The surface this nanobody covers is a helical face of an ANTAR domain-containing protein from Pseudomonas. It is rich in aspartate and glutamate, with a patch of valine, alanine, isoleucine and threonine alongside the acidic residues. Every structure here is a prediction, and every statement about binding is inferred from those models, with nothing measured.

Target sequence: MSEDSEKVLRMALKGVLGAARDLHLDLDELTEAAIRLMVREKRYDSNDVTEAAVAIEMAVDTLPPW

Starting nanobody: QVQLVESGGGLVQVGGSLRLSCVVSGSISSRHLIGWYRQAPGKRREMVADITHRGITLYAGSVKGRFTISRDNAKKTSYLQMNNVKPEDTGVYYCRLAHSDLYWGQGTQVTVSS

Residues are numbered sequentially along each chain, not by an antibody scheme. Each round modifies the parent, meaning the best design so far.

Round 1 is I56L in the binder's CDR2, where isoleucine rests against target E32 and R36. Predicted affinity is about the same, so the parent stays. Leucine keeps those contacts, adds a backbone hydrogen bond to E32 and reaches target I35, while binder T52 loses I35. The gains and the loss may simply cancel.

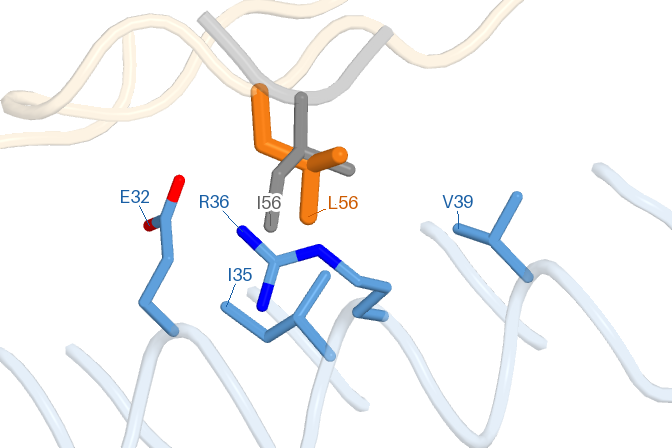
I56L beside target E32, I35, R36 and V39, with the old side chain gray, the new one orange and target residues blue. The close-ups each come from a single predicted structure, whose polar contacts are dashed; the description keeps to bonds found in a majority of the models.

Round 2, R54G, removes a CDR2 arginine that lies against target D28 and E32 and forms a salt bridge with D28. Computed binding holds roughly level, and the change is not kept. Glycine only grazes E32, while binder L33 picks up target E57. In this parent, the salt bridge appears dispensable or its loss is offset.

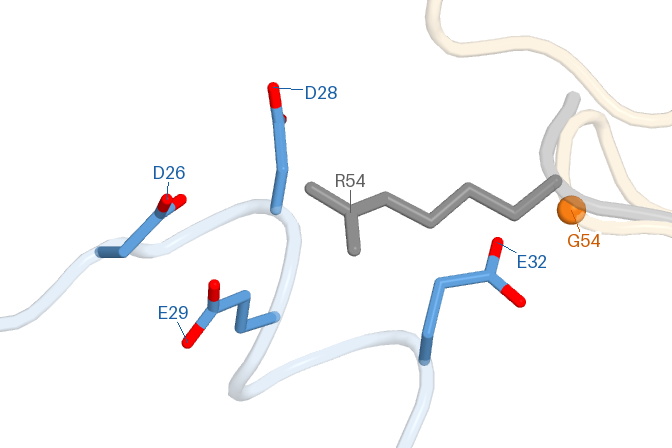
R54G with target D26, D28, E29 and E32.

In round 3, L33S replaces a CDR1 leucine that sits on target A53 and V54. Computed binding goes down. The variant cannot be placed reliably on the target, but a small, polar serine would plausibly leave these nonpolar side chains uncovered.

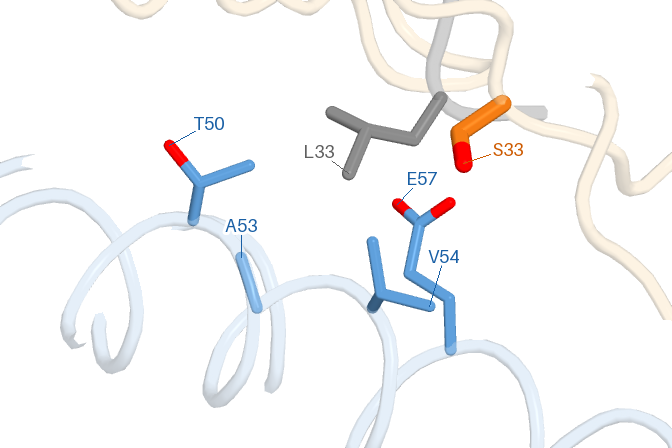
L33S with target T50, A53, V54 and E57.

Round 4 tries L58G in CDR2, where leucine contacts target V39 and V49. Predicted affinity is much lower, and no dependable model of the complex emerges. Glycine has no side chain to bury against the valines, and it may also loosen the backbone.

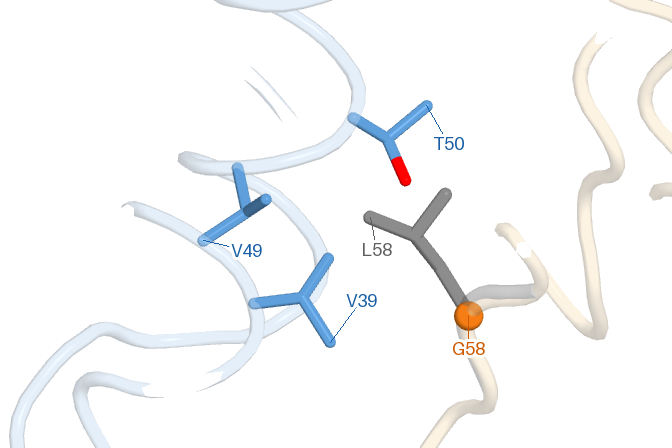
L58G overlaid on the parent's pose, near target V39, V49 and T50.

Round 5 swaps the same leucine, still against target V39 and V49, for aspartate: L58D. Computed binding drops sharply, with no trustworthy bound arrangement. Aspartate is branched like leucine, but stripping water from a charge to set it against valines is probably costly.

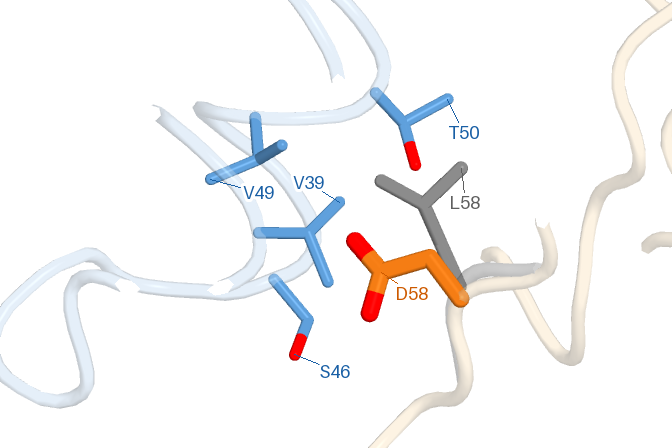
L58D overlaid on the parent's pose, near target V39, S46, V49 and T50.

Round 6 moves to CDR3 with H99G. The histidine touches target D61 and hydrogen-bonds to it. Computed binding goes up, and this variant becomes the parent. Glycine itself only brushes target M58, but contacts shift elsewhere. Binder Y37 gains a hydrogen bond to target E51, binder M47 a backbone hydrogen bond to target N47, and binder R54 a salt bridge to target E32. Meanwhile, binder R31 loses its salt bridge to target D61, and binder T52 loses its hydrogen bond to target E32 and its packing on I35. Removing the ring may let the whole nanobody settle differently.

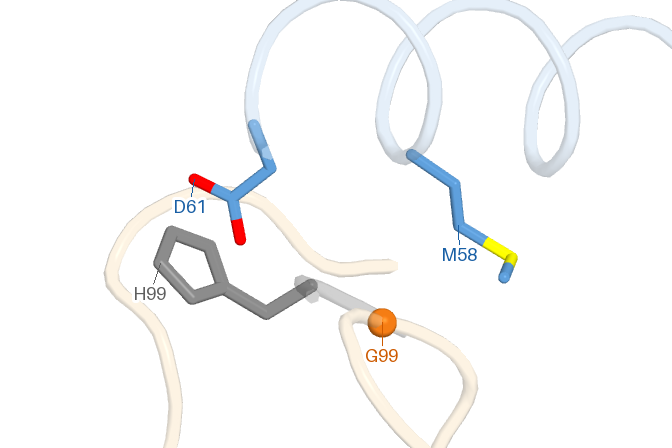
H99G with target M58 and D61.

Round 7 is R31F in CDR1. In the new parent, this arginine forms salt bridges with target D28 and E57 and lies along E57, V60 and D61. Predicted affinity is lower. Phenylalanine finds no lasting contact, the bonds gained in round 6 disappear, and binder T52 recovers its earlier contacts. Losing a positive charge among acidic residues is the likely cost.

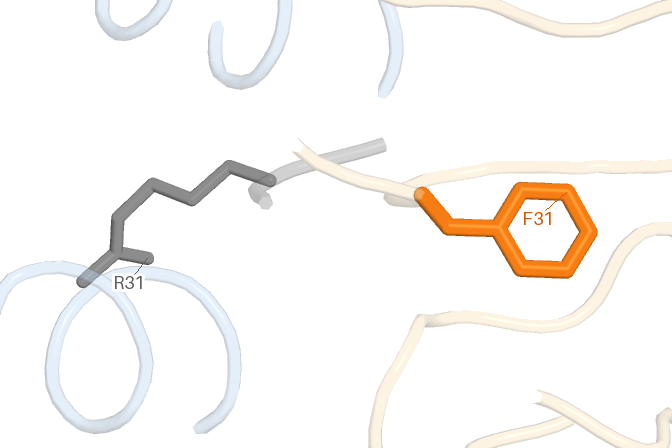
R31F with the parent binder overlaid on the new pose, and no target residue close enough to draw.

Round 8, R31Y, puts tyrosine in place of that arginine between target D28 and E57. Computed binding goes down steeply, and the binder's placement is uncertain. A hydroxyl can donate a hydrogen bond, but on a rigid, neutral ring it seems a poor substitute for a flexible, charged side chain.

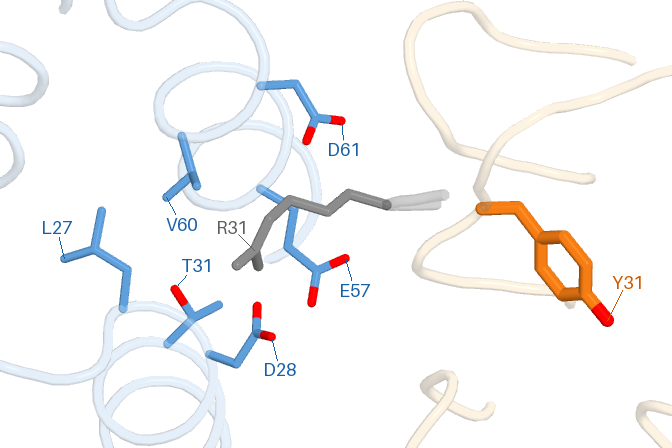
R31Y with target D28, E57, V60 and D61.

Round 9 combines H53D and R54K in CDR2. The histidine is in faint contact with target E57, and the arginine pairs with target D28 and E32. Together the changes lower predicted affinity. Aspartate brings a negative charge close to E57, while lysine touches both of arginine's partners but keeps the salt bridge only with D28. Binder M47 also gains contact with target S46. Repulsion, the lost bridge or both could be responsible.

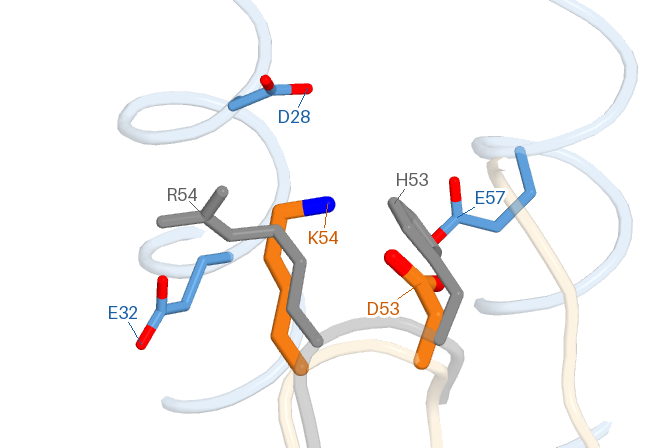
H53D and R54K with target D28, E32 and E57.

In round 10, A98I enlarges a CDR3 alanine that rests on target V54. The result is far lower predicted affinity, without a reliable complex to inspect. Isoleucine suits valine chemically, so the likelier trouble is a lack of room.

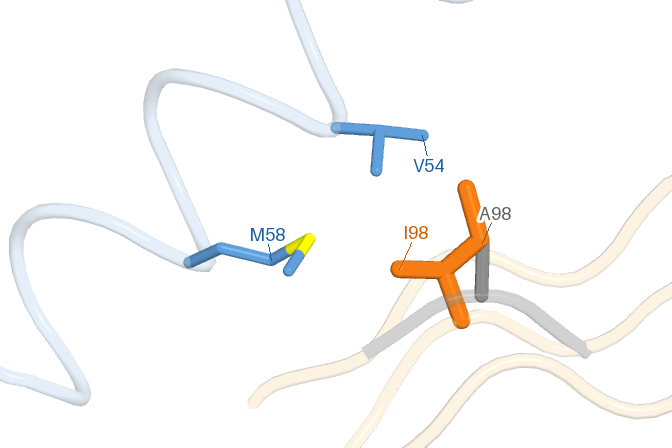
A98I overlaid on the parent's pose, near target V54 and M58.

Round 11 tests R31H, again at the arginine that bridges target D28 and E57. Computed binding falls a long way, and the model settles on no clear docking position. Histidine is shorter and mostly uncharged at neutral pH, so it probably cannot maintain those salt bridges.

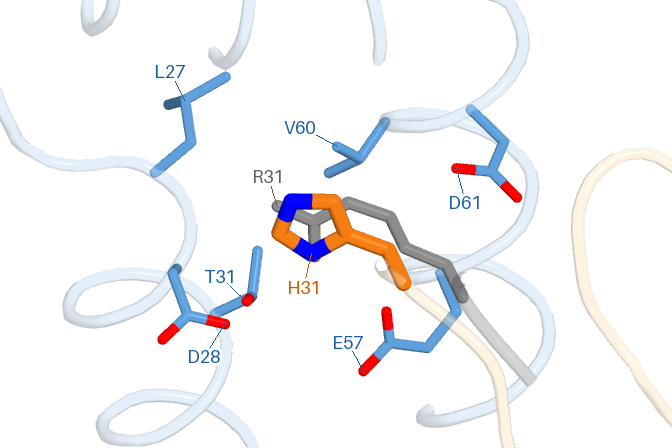
R31H with target D28, E57, V60 and D61.

Round 12 makes R54T, replacing the arginine paired with target D28 and E32. Predicted affinity comes out lower. Threonine hardly reaches E32, and binder M47 loses its backbone hydrogen bond to target N47. Glycine is tolerated here in round 2, but that parent lacks the bridge to E32, so the arginine may matter more once H99G is present.

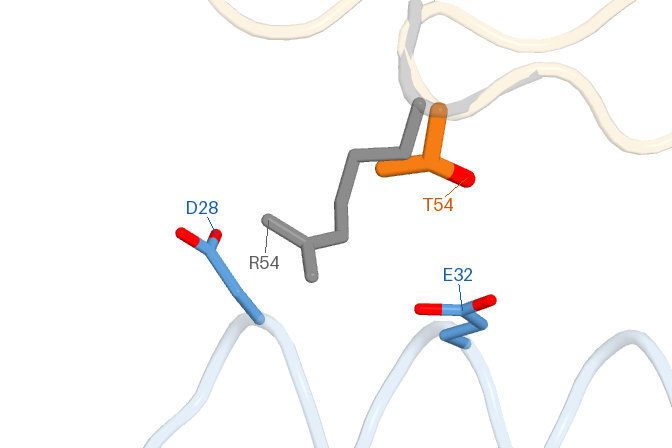
R54T with target D28 and E32.

Round 13 pairs R31H with D50Q. Binder R31 bridges target D28 and E57, and binder D50, in CDR2, lies against target T50. Computed binding is down by a wide margin, with no credible placement. R31H alone already causes a large drop, so this says little about D50Q.

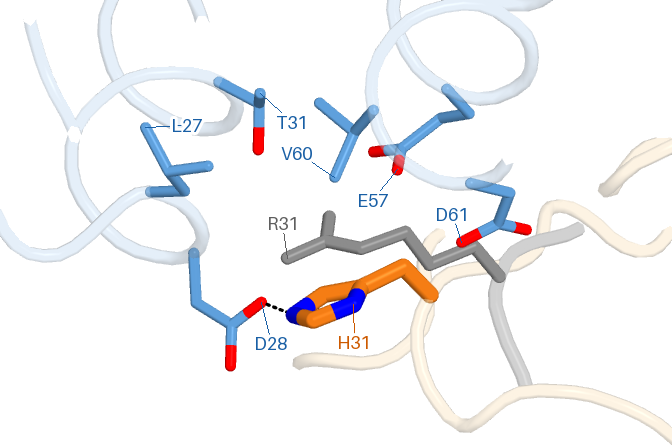
R31H in the double variant, with target D28, E57, V60 and D61.

Round 14 brings L33N and Y59K together. The leucine covers target A53, V54 and E57, while the CDR2 tyrosine just skims target S46. Predicted affinity is much lower, and the new contacts cannot be read with confidence. A polar residue at binder position 33 is a reasonable suspect given L33S, though the two changes cannot be separated here.

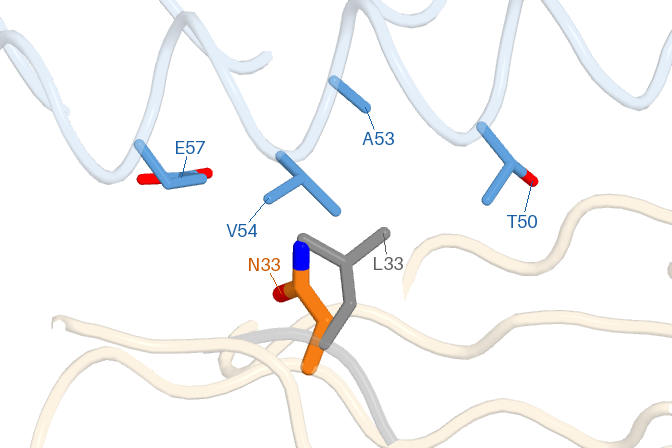
L33N overlaid on the parent's pose, near target T50, A53, V54 and E57.

Round 15 is L58I, at the leucine touching target V39 and V49. Predicted affinity is higher, and L58I joins H99G in the parent. Isoleucine keeps V49 and trades V39 for target T50, while binder M47 loses its backbone hydrogen bond to target N47. Branching nearer the backbone may fit this patch better, although the contacts alone do not explain the gain.

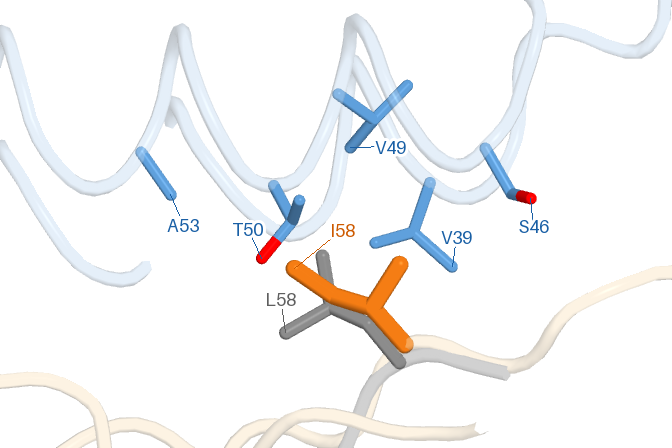
L58I with target V39, S46, V49, T50 and A53.

In round 16, H53N replaces a histidine that now hydrogen-bonds to target E57. Computed binding is essentially unchanged, and the parent keeps its histidine. Asparagine makes only marginal contact with E57, which suggests that the hydrogen bond contributes little.

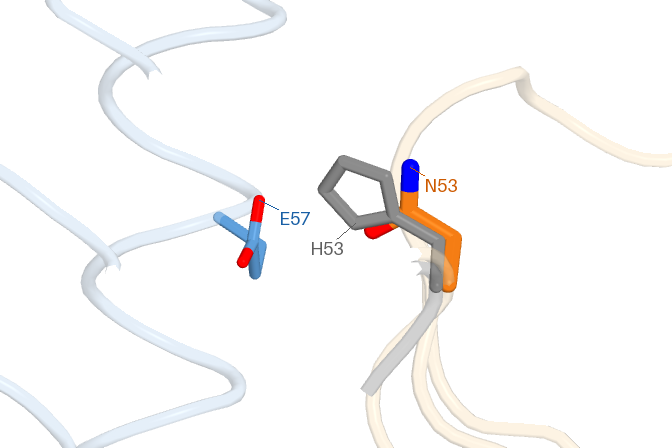
H53N with target E57.

Round 17 combines S30R in CDR1 with I56V in CDR2. The serine has no consistent target partner, and the isoleucine lies against target E32, I35 and R36. Computed binding goes up, and both changes are carried forward. The new arginine forms a salt bridge with target D28, and valine keeps the isoleucine's partners. Binder S29 gains a hydrogen bond to target D61, while binder R54 gives up its bridge to D28 and leans on E32. Packing is also lost between binder M47 and target N47, and between binder D50 and target T50. Extra positive charge facing an acidic surface is an appealing explanation, but neither change is tested alone.

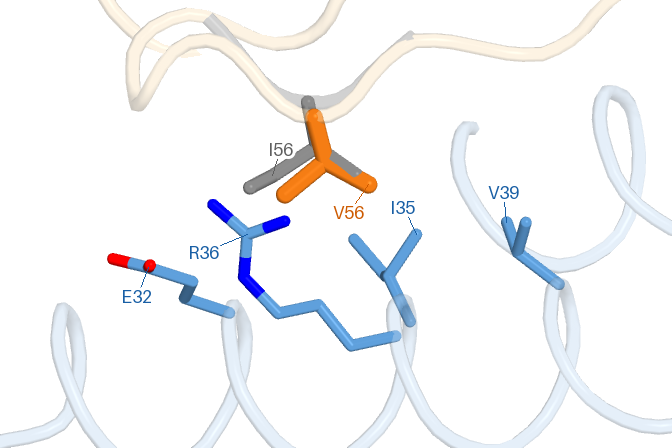
I56V with target E32, I35, R36 and V39.

Round 18 makes I58T, where isoleucine sits on target V49 and T50. Predicted affinity is far lower, so the parent stands. Threonine contacts target S46 instead, and binder D50 regains its packing against target T50. Threonine shares isoleucine's branching but is smaller and polar, so nonpolar bulk appears to be what counts, consistent with the glycine and aspartate results.

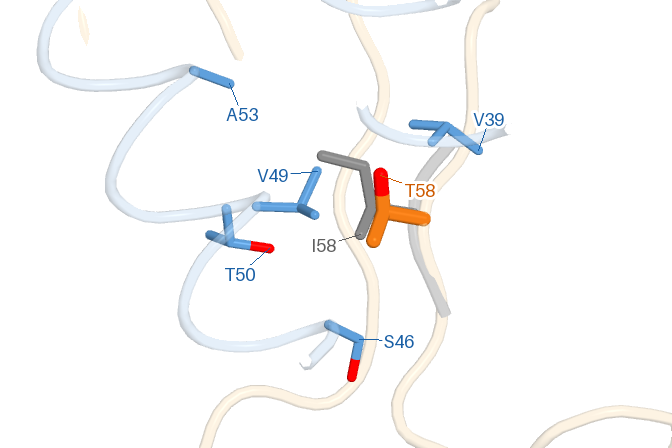
I58T with target V39, S46, V49, T50 and A53.

The best design is the one from round 17, carrying S30R, I56V, L58I and H99G. Its predicted affinity is far higher than the starting nanobody's, and its interface is modelled with confidence.

Final sequence: QVQLVESGGGLVQVGGSLRLSCVVSGSISRRHLIGWYRQAPGKRREMVADITHRGVTIYAGSVKGRFTISRDNAKKTSYLQMNNVKPEDTGVYYCRLAGSDLYWGQGTQVTVSS

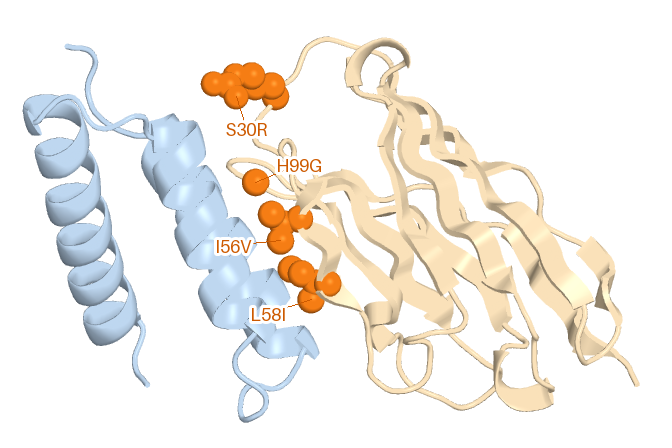
The whole final complex, with the target pale blue, the binder pale orange and side chains that differ from the start as orange spheres.

For this target, the predictions favor positive charge facing the acidic residues and closely fitted aliphatic side chains on the nonpolar patch. Binder R31 is the clearest case for charge: it bridges target D28 and E57, and phenylalanine, tyrosine and histidine all lower computed binding. Arginine is also favored at binder position 54, facing target E32, once glycine occupies position 99. Binder R30 fits the same pattern, though its support comes only in combination with I56V.

On the nonpolar patch, the models prefer binder L33 over target A53 and V54, isoleucine ahead of leucine at binder position 58 against target V49, and a compact CDR3 with A98 and G99. Binder positions 53 and 56 appear to tolerate conservative swaps. The predictions argue against small or polar residues at binder positions 33 and 58, added bulk at 98, neutral rings at 31 and, less certainly, a negative charge beside target E57.